Minibinder variants against photoactive yellow protein

Target, photoactive yellow protein: MEIIPFGSADLDNILAREPQRAEYLPFGAVLLDRTGTILKYNRAEGGIANRNPADVIGKNFFNEIAPCAKGKRFHGEFLRFHQTGQVNVMFDYKFAYKGANVGVKIHMKSQPDGQSCWLFVKRV

Starting minibinder: NETPEEKEYNKKKVEMIAELREKYKDDPKKFAIVLIQILGVMERKDAEIVLRRALPGLSEKDVKRHVKIFKKLYKMDVEELERLFQ

Every binding outcome here is a prediction drawn from a modelled interface, and neither structures nor outcomes are measured.

Round 1. Problem: Does the binder change E8K enhance binding to the target? Solution: Yes, predicted binding is greatly enhanced. Position 8, in the binder's first helix, makes no lasting target contact as either glutamate or lysine. Elsewhere, binder Y74 gains a backbone hydrogen bond to target K122 and rests against target R123. The charge reversal may act indirectly, but the contacts do not show how. E8K joins the baseline, the best design so far.

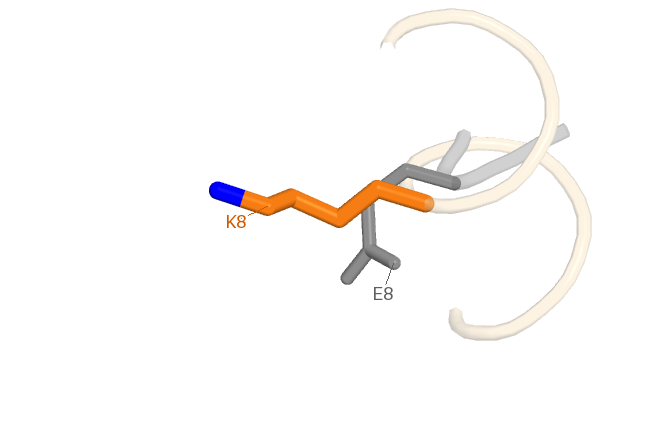
E8K, with the old side chain gray and the new one orange; blue marks target residues, though none is near enough to appear here. Dashes in these pictures mark polar contacts in a single prediction; a bond that most other predictions lack is treated as absent in the text.

Round 2. Problem: How does K12V alter the interaction between binder and target? Solution: The predicted interaction is diminished. Both lysine and valine at this helix 1 position lie against target Y24. Although binder Y74 and M76 gain contacts, binder E19 and L20 stop packing against target M1, and binder K23 loses its hydrogen bond there. The shorter side chain may seat the helix less well. The baseline keeps K12.

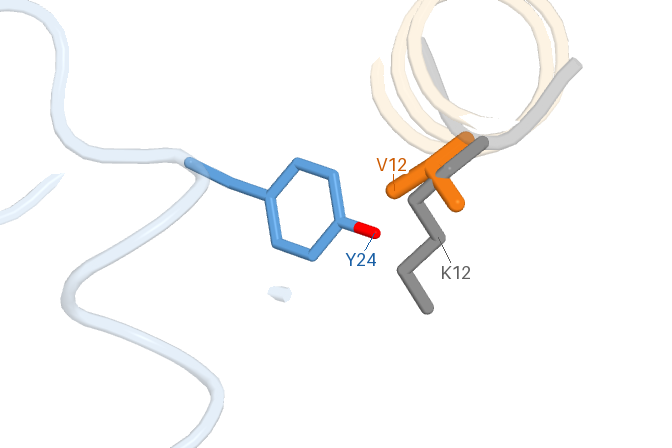
K12V beside target Y24.

Round 3. Problem: Can you tell me if M76Y compromises binding? Solution: It doesn't; it is predicted to strengthen it. In this binder loop, methionine only grazes target K122, whereas tyrosine hydrogen-bonds to it through its own backbone. Binder Q37 and Y74 pick up contacts with target P26, while Y74 trades its round 1 contacts for packing against K122. Binder K75 also no longer sits close to target R123, which may ease repulsion between positive charges. M76Y is carried forward.

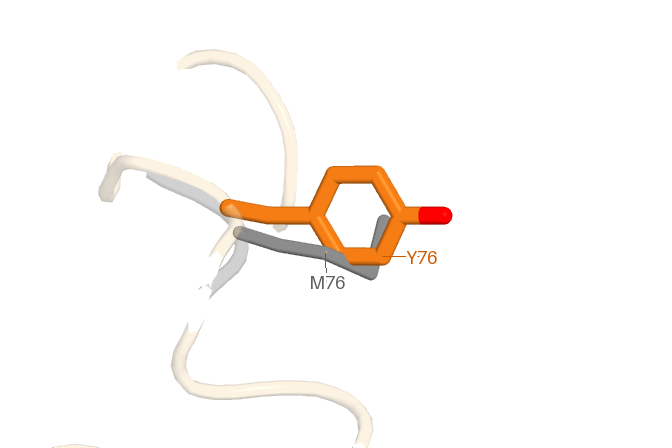
M76Y, with no target residue close enough to draw.

Round 4. Problem: After K75M, how well does this binder bind? Solution: It is predicted to bind far less well than before. The binder's loop lysine lies against target V124, but with methionine the model cannot place the binder reliably. V124 ends the target chain, so the lysine's positive charge may suit the terminal carboxylate in a way that neutral methionine cannot. K75 stays.

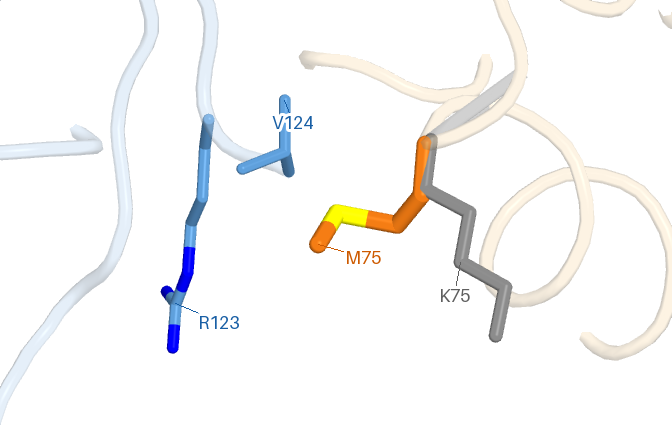
K75M laid onto the baseline pose, with target R123 and V124.

Round 5. Problem: Would you expect Y76N to destabilise the binder–target complex? Solution: Yes, the complex is predicted to be greatly destabilised, and its arrangement becomes uncertain. Binder Y76 bonds to target K122 through its backbone, which asparagine could also do, so that contact does not explain the loss. A larger, less polar side chain may help hold the loop in shape. The baseline retains Y76.

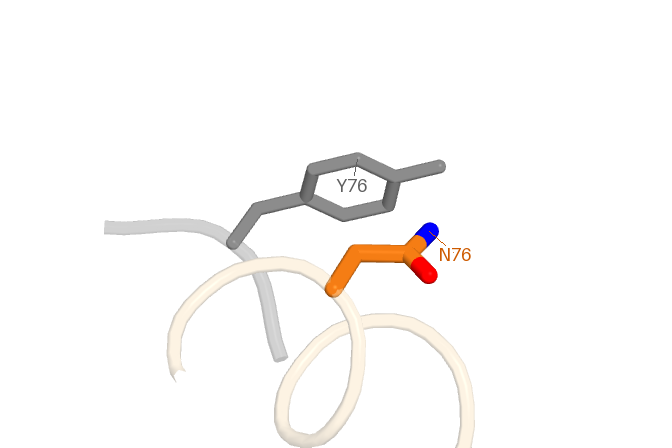
Y76N laid onto the baseline pose, with no target residue near enough to show.

Round 6. Problem: Does the K23Y variant enhance binding? Solution: No, it sharply reduces predicted binding. Binder K23, in helix 1, donates a hydrogen bond to the backbone of target M1, and the variant has no dependable docking position. A rigid aromatic ring probably cannot replace the flexible, positively charged lysine at this end of the target. The change is dropped.

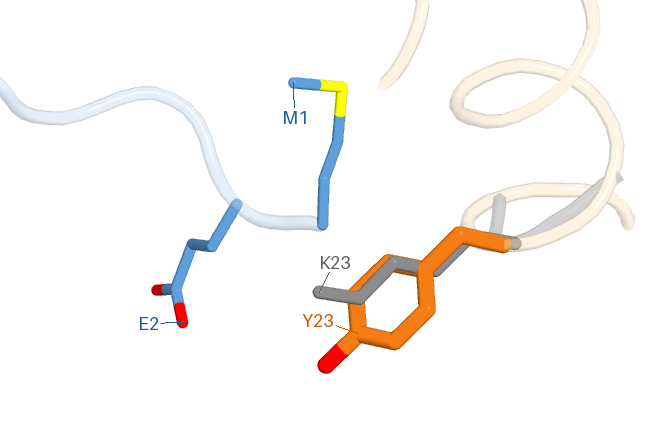
K23Y overlaid on the baseline pose, near target M1 and E2.

Round 7. Problem: How does P4E alter the interaction with the target? Solution: It leaves the predicted interaction essentially unaltered. Position 4 lies at the start of the binder's first helix, and neither proline nor glutamate keeps any contact with the target, which fits the lack of effect. The baseline keeps P4.

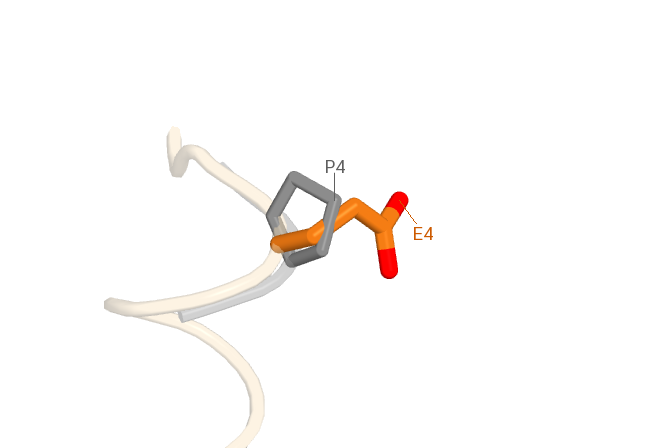
P4E, with no target residue within drawing distance.

Round 8. Problem: Can you tell me if Y9Q compromises binding? Solution: Yes, predicted binding is severely compromised. From helix 1, binder Y9 nestles against target E23, Y24 and R43. With glutamine, no trustworthy bound arrangement emerges. The broad aromatic ring likely supplies a packing surface that a slimmer, polar side chain lacks. Y9 remains.

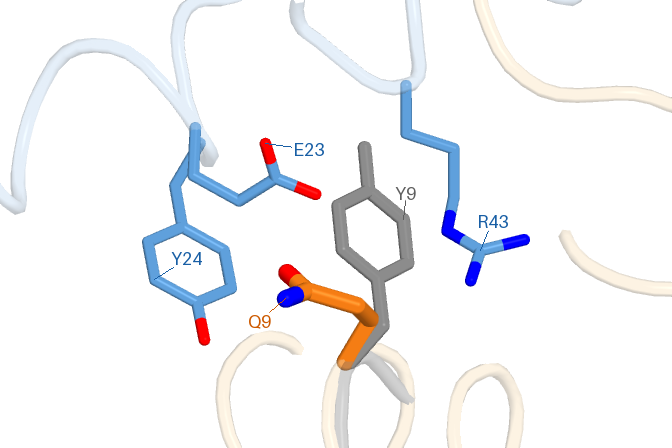
Y9Q laid onto the baseline pose, with target E23, Y24 and R43.

Round 9. Problem: After V41Y, how well does this binder bind? Solution: Far less well than before, according to the prediction. Binder V41, in the loop after helix 2, fits against target P26 and A44. Tyrosine leaves the binder's placement in doubt, probably because it is too bulky for this small nonpolar spot. The baseline is unchanged.

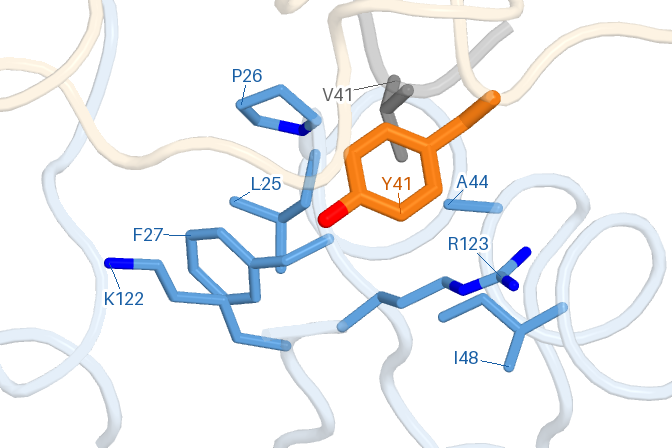
V41Y among target residues including L25, P26, F27 and A44.

Round 10. Problem: Would you expect M16E to destabilise the complex? Solution: Yes, the modelled complex is strongly destabilised. Binder M16, in helix 1, makes a nonpolar contact with target M1, while the glutamate variant cannot be docked with confidence. The site probably depends on methionine's particular shape and greasy surface, and a charged carboxylate offers neither. M16 is kept.

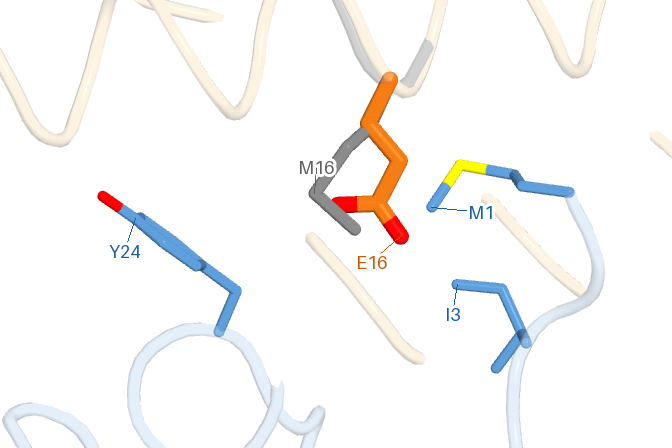
M16E overlaid on the baseline pose, with target M1, I3 and Y24.

Round 11. Problem: Does the V41F variant enhance binding? Solution: No, it greatly reduces predicted binding. Valine's fit against target P26 and A44 again gives way to an uncertain placement. Phenylalanine lacks tyrosine's hydroxyl yet also fares badly, which points to the size of the ring as the likely trouble. The baseline keeps V41.

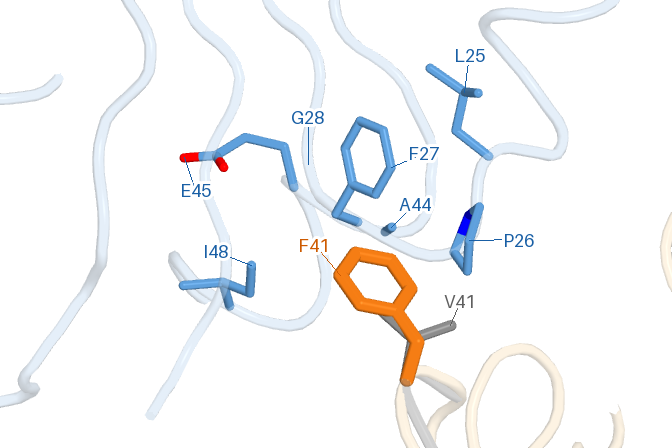
V41F laid onto the baseline pose, among target residues including P26, F27, A44 and I48.

Round 12. Problem: How does V67I alter the interaction? Solution: The computed interaction is diminished. Neither valine nor isoleucine at this position in the binder's fourth helix touches the target consistently, so the contacts leave the result unexplained. The extra carbon might disturb the binder's own packing. V67 stays.

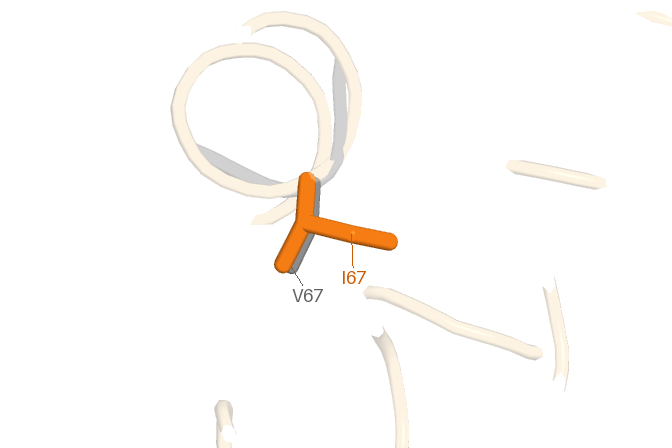
V67I, with no target residue close enough to show.

Round 13. Problem: Can you tell me if V41G compromises binding? Solution: Yes, binding is predicted to suffer badly. Glycine gives up valine's contacts with target P26 and A44, and binder Q37 also comes off P26. Binder Y74 gains packing against target R123, apparently too little to compensate. Together with the aromatic variants, this suggests a space that needs filling by a compact side chain. V41 remains in the baseline.

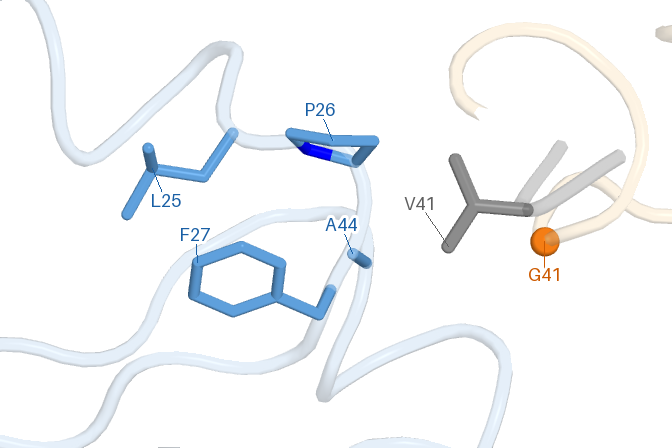
V41G with target L25, P26, F27 and A44.

Round 14. Problem: After Y74R, how well does this binder bind? Solution: It is expected to bind much less well. Binder Y74, in helix 4, hydrogen-bonds to the backbone of target P26 and leans on target K122. With arginine, the model settles on no reliable complex. Losing the ring and its hydroxyl is a likely cause, and a positive charge near target K122 and R123 may add to the cost. Y74 is retained.

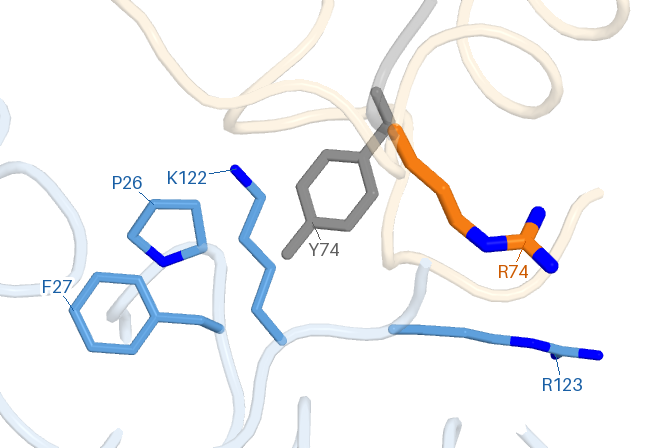
Y74R with target P26, F27, K122 and R123.

Round 15. Problem: Would you expect L20W to destabilise the complex? Solution: Yes, the complex is predicted to be less stable. Binder L20, in helix 1, sits against target M1 and I3. Tryptophan keeps both, reaches target E2 and hydrogen-bonds to the M1 backbone. However, binder E19 loses its packing against M1 and binder K23 its hydrogen bond, so the large ring may win contacts at its neighbours' expense. The baseline keeps L20.

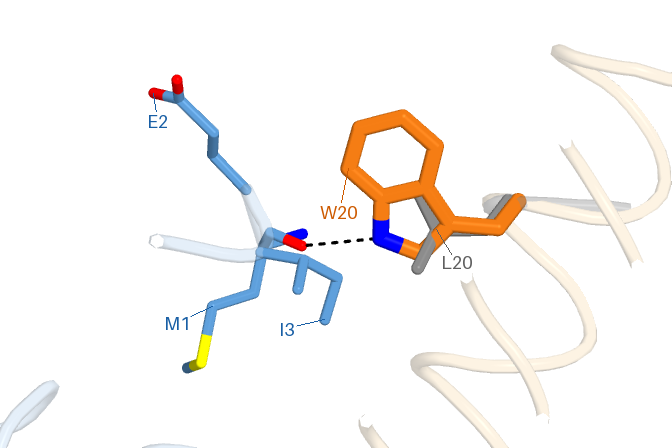
L20W beside target M1, E2 and I3.

Round 16. Problem: Does the K71W variant enhance binding? Solution: Yes, it greatly enhances predicted binding. Binder K71, in helix 4, has no persistent target contact, whereas tryptophan lies against target R123 and forms a backbone hydrogen bond to it. R123 also gains a hydrogen bond from the backbone of binder G40 and packing from binder Y74. An aromatic face plausibly suits this arginine much better than another positive charge does. K71W enters the baseline.

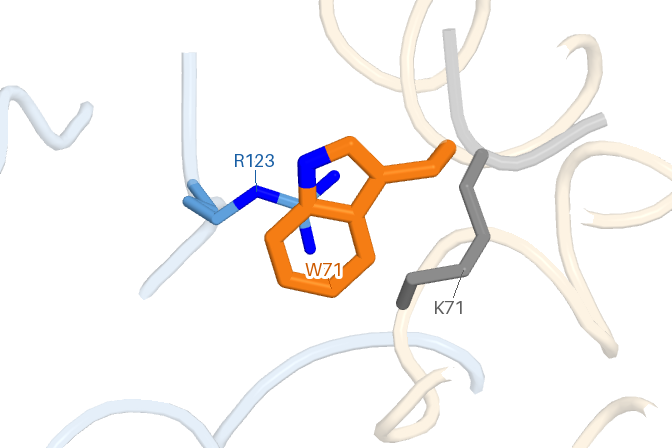
K71W beside target R123.

Round 17. Problem: How does M16L alter the interaction? Solution: The predicted interaction is greatly diminished. Leucine does not keep methionine's contact with target M1, and the binder shifts on the target. Binder L20 and K23 lose their packing and hydrogen bond to M1, respectively. Since both leucine and glutamate fare badly, being nonpolar seems insufficient, and methionine's long, unbranched reach probably matters. M16 stays.

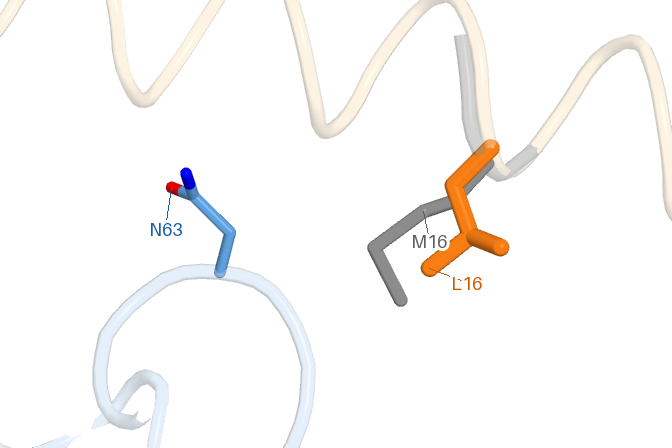
M16L, with the earlier binder laid onto the new pose and target N63 drawn.

Round 18. Problem: Can you tell me if Y74N compromises binding? Solution: Yes, computed binding is heavily compromised. Asparagine hydrogen-bonds to target R123 but forfeits tyrosine's bond to the target P26 backbone and its packing against K122 and R123. Binder V41 gains contact with target A44, while binder K23 loses its bond to target M1. As with arginine, a polar group seems no substitute for the tyrosine ring and its hydroxyl. The baseline keeps Y74.

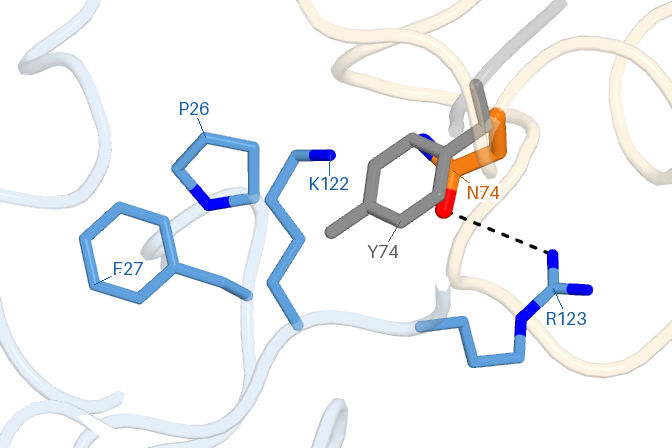
Y74N with target P26, F27, K122 and R123.

The best design overall carries E8K, K71W and M76Y. Its interface is modelled with confidence, and it is predicted to bind far better than the starting design.

Final minibinder: NETPEEKKYNKKKVEMIAELREKYKDDPKKFAIVLIQILGVMERKDAEIVLRRALPGLSEKDVKRHVKIFWKLYKYDVEELERLFQ

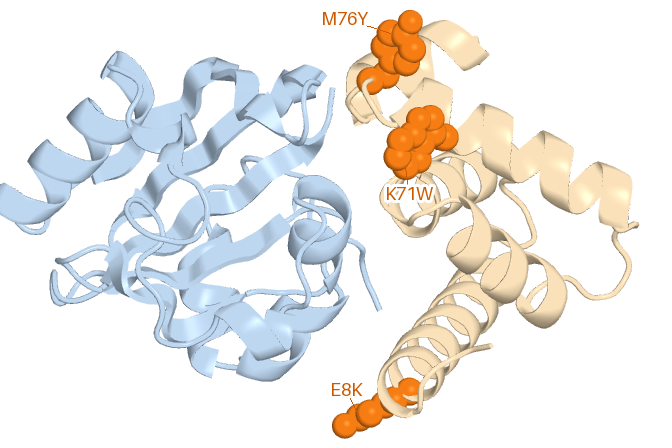
The whole final complex, with the target pale blue, the binder pale orange and the side chains that differ from the start as orange spheres.

What does this target want from a binder? The predictions favor one that holds both ends of the target chain and the stretch around target Y24 and P26. At the target's N-terminus, they favor flexible methionine at binder position 16, moderately sized leucine at 20 and lysine at 23, which in the final model bonds to the backbone of target M1 and forms a salt bridge with target E2. Binder E19 also holds M1, while binder V34, Q37 and I38 cover target I3. Around target Y24, they favor aromatic binder Y9 and long K12, alongside K13, and against target P26 a compact valine at binder position 41.

At the target's C-terminus, where K122 and R123 carry positive charge, the predictions favor the aromatic binder residues W71, Y74 and Y76, the last bonding through its backbone, with binder K75 kept against target V124. They also prefer lysine to glutamate at binder position 8 and valine to isoleucine at 67, though neither position makes a lasting contact. On the binder, they argue against rings or glycine at 41, large aromatics at 20 and 23, and flexible polar replacements for the tyrosines at 9, 74 and 76. Valine at 12, methionine at 75, and glutamate or even the seemingly conservative leucine at 16 are likewise predicted to weaken binding.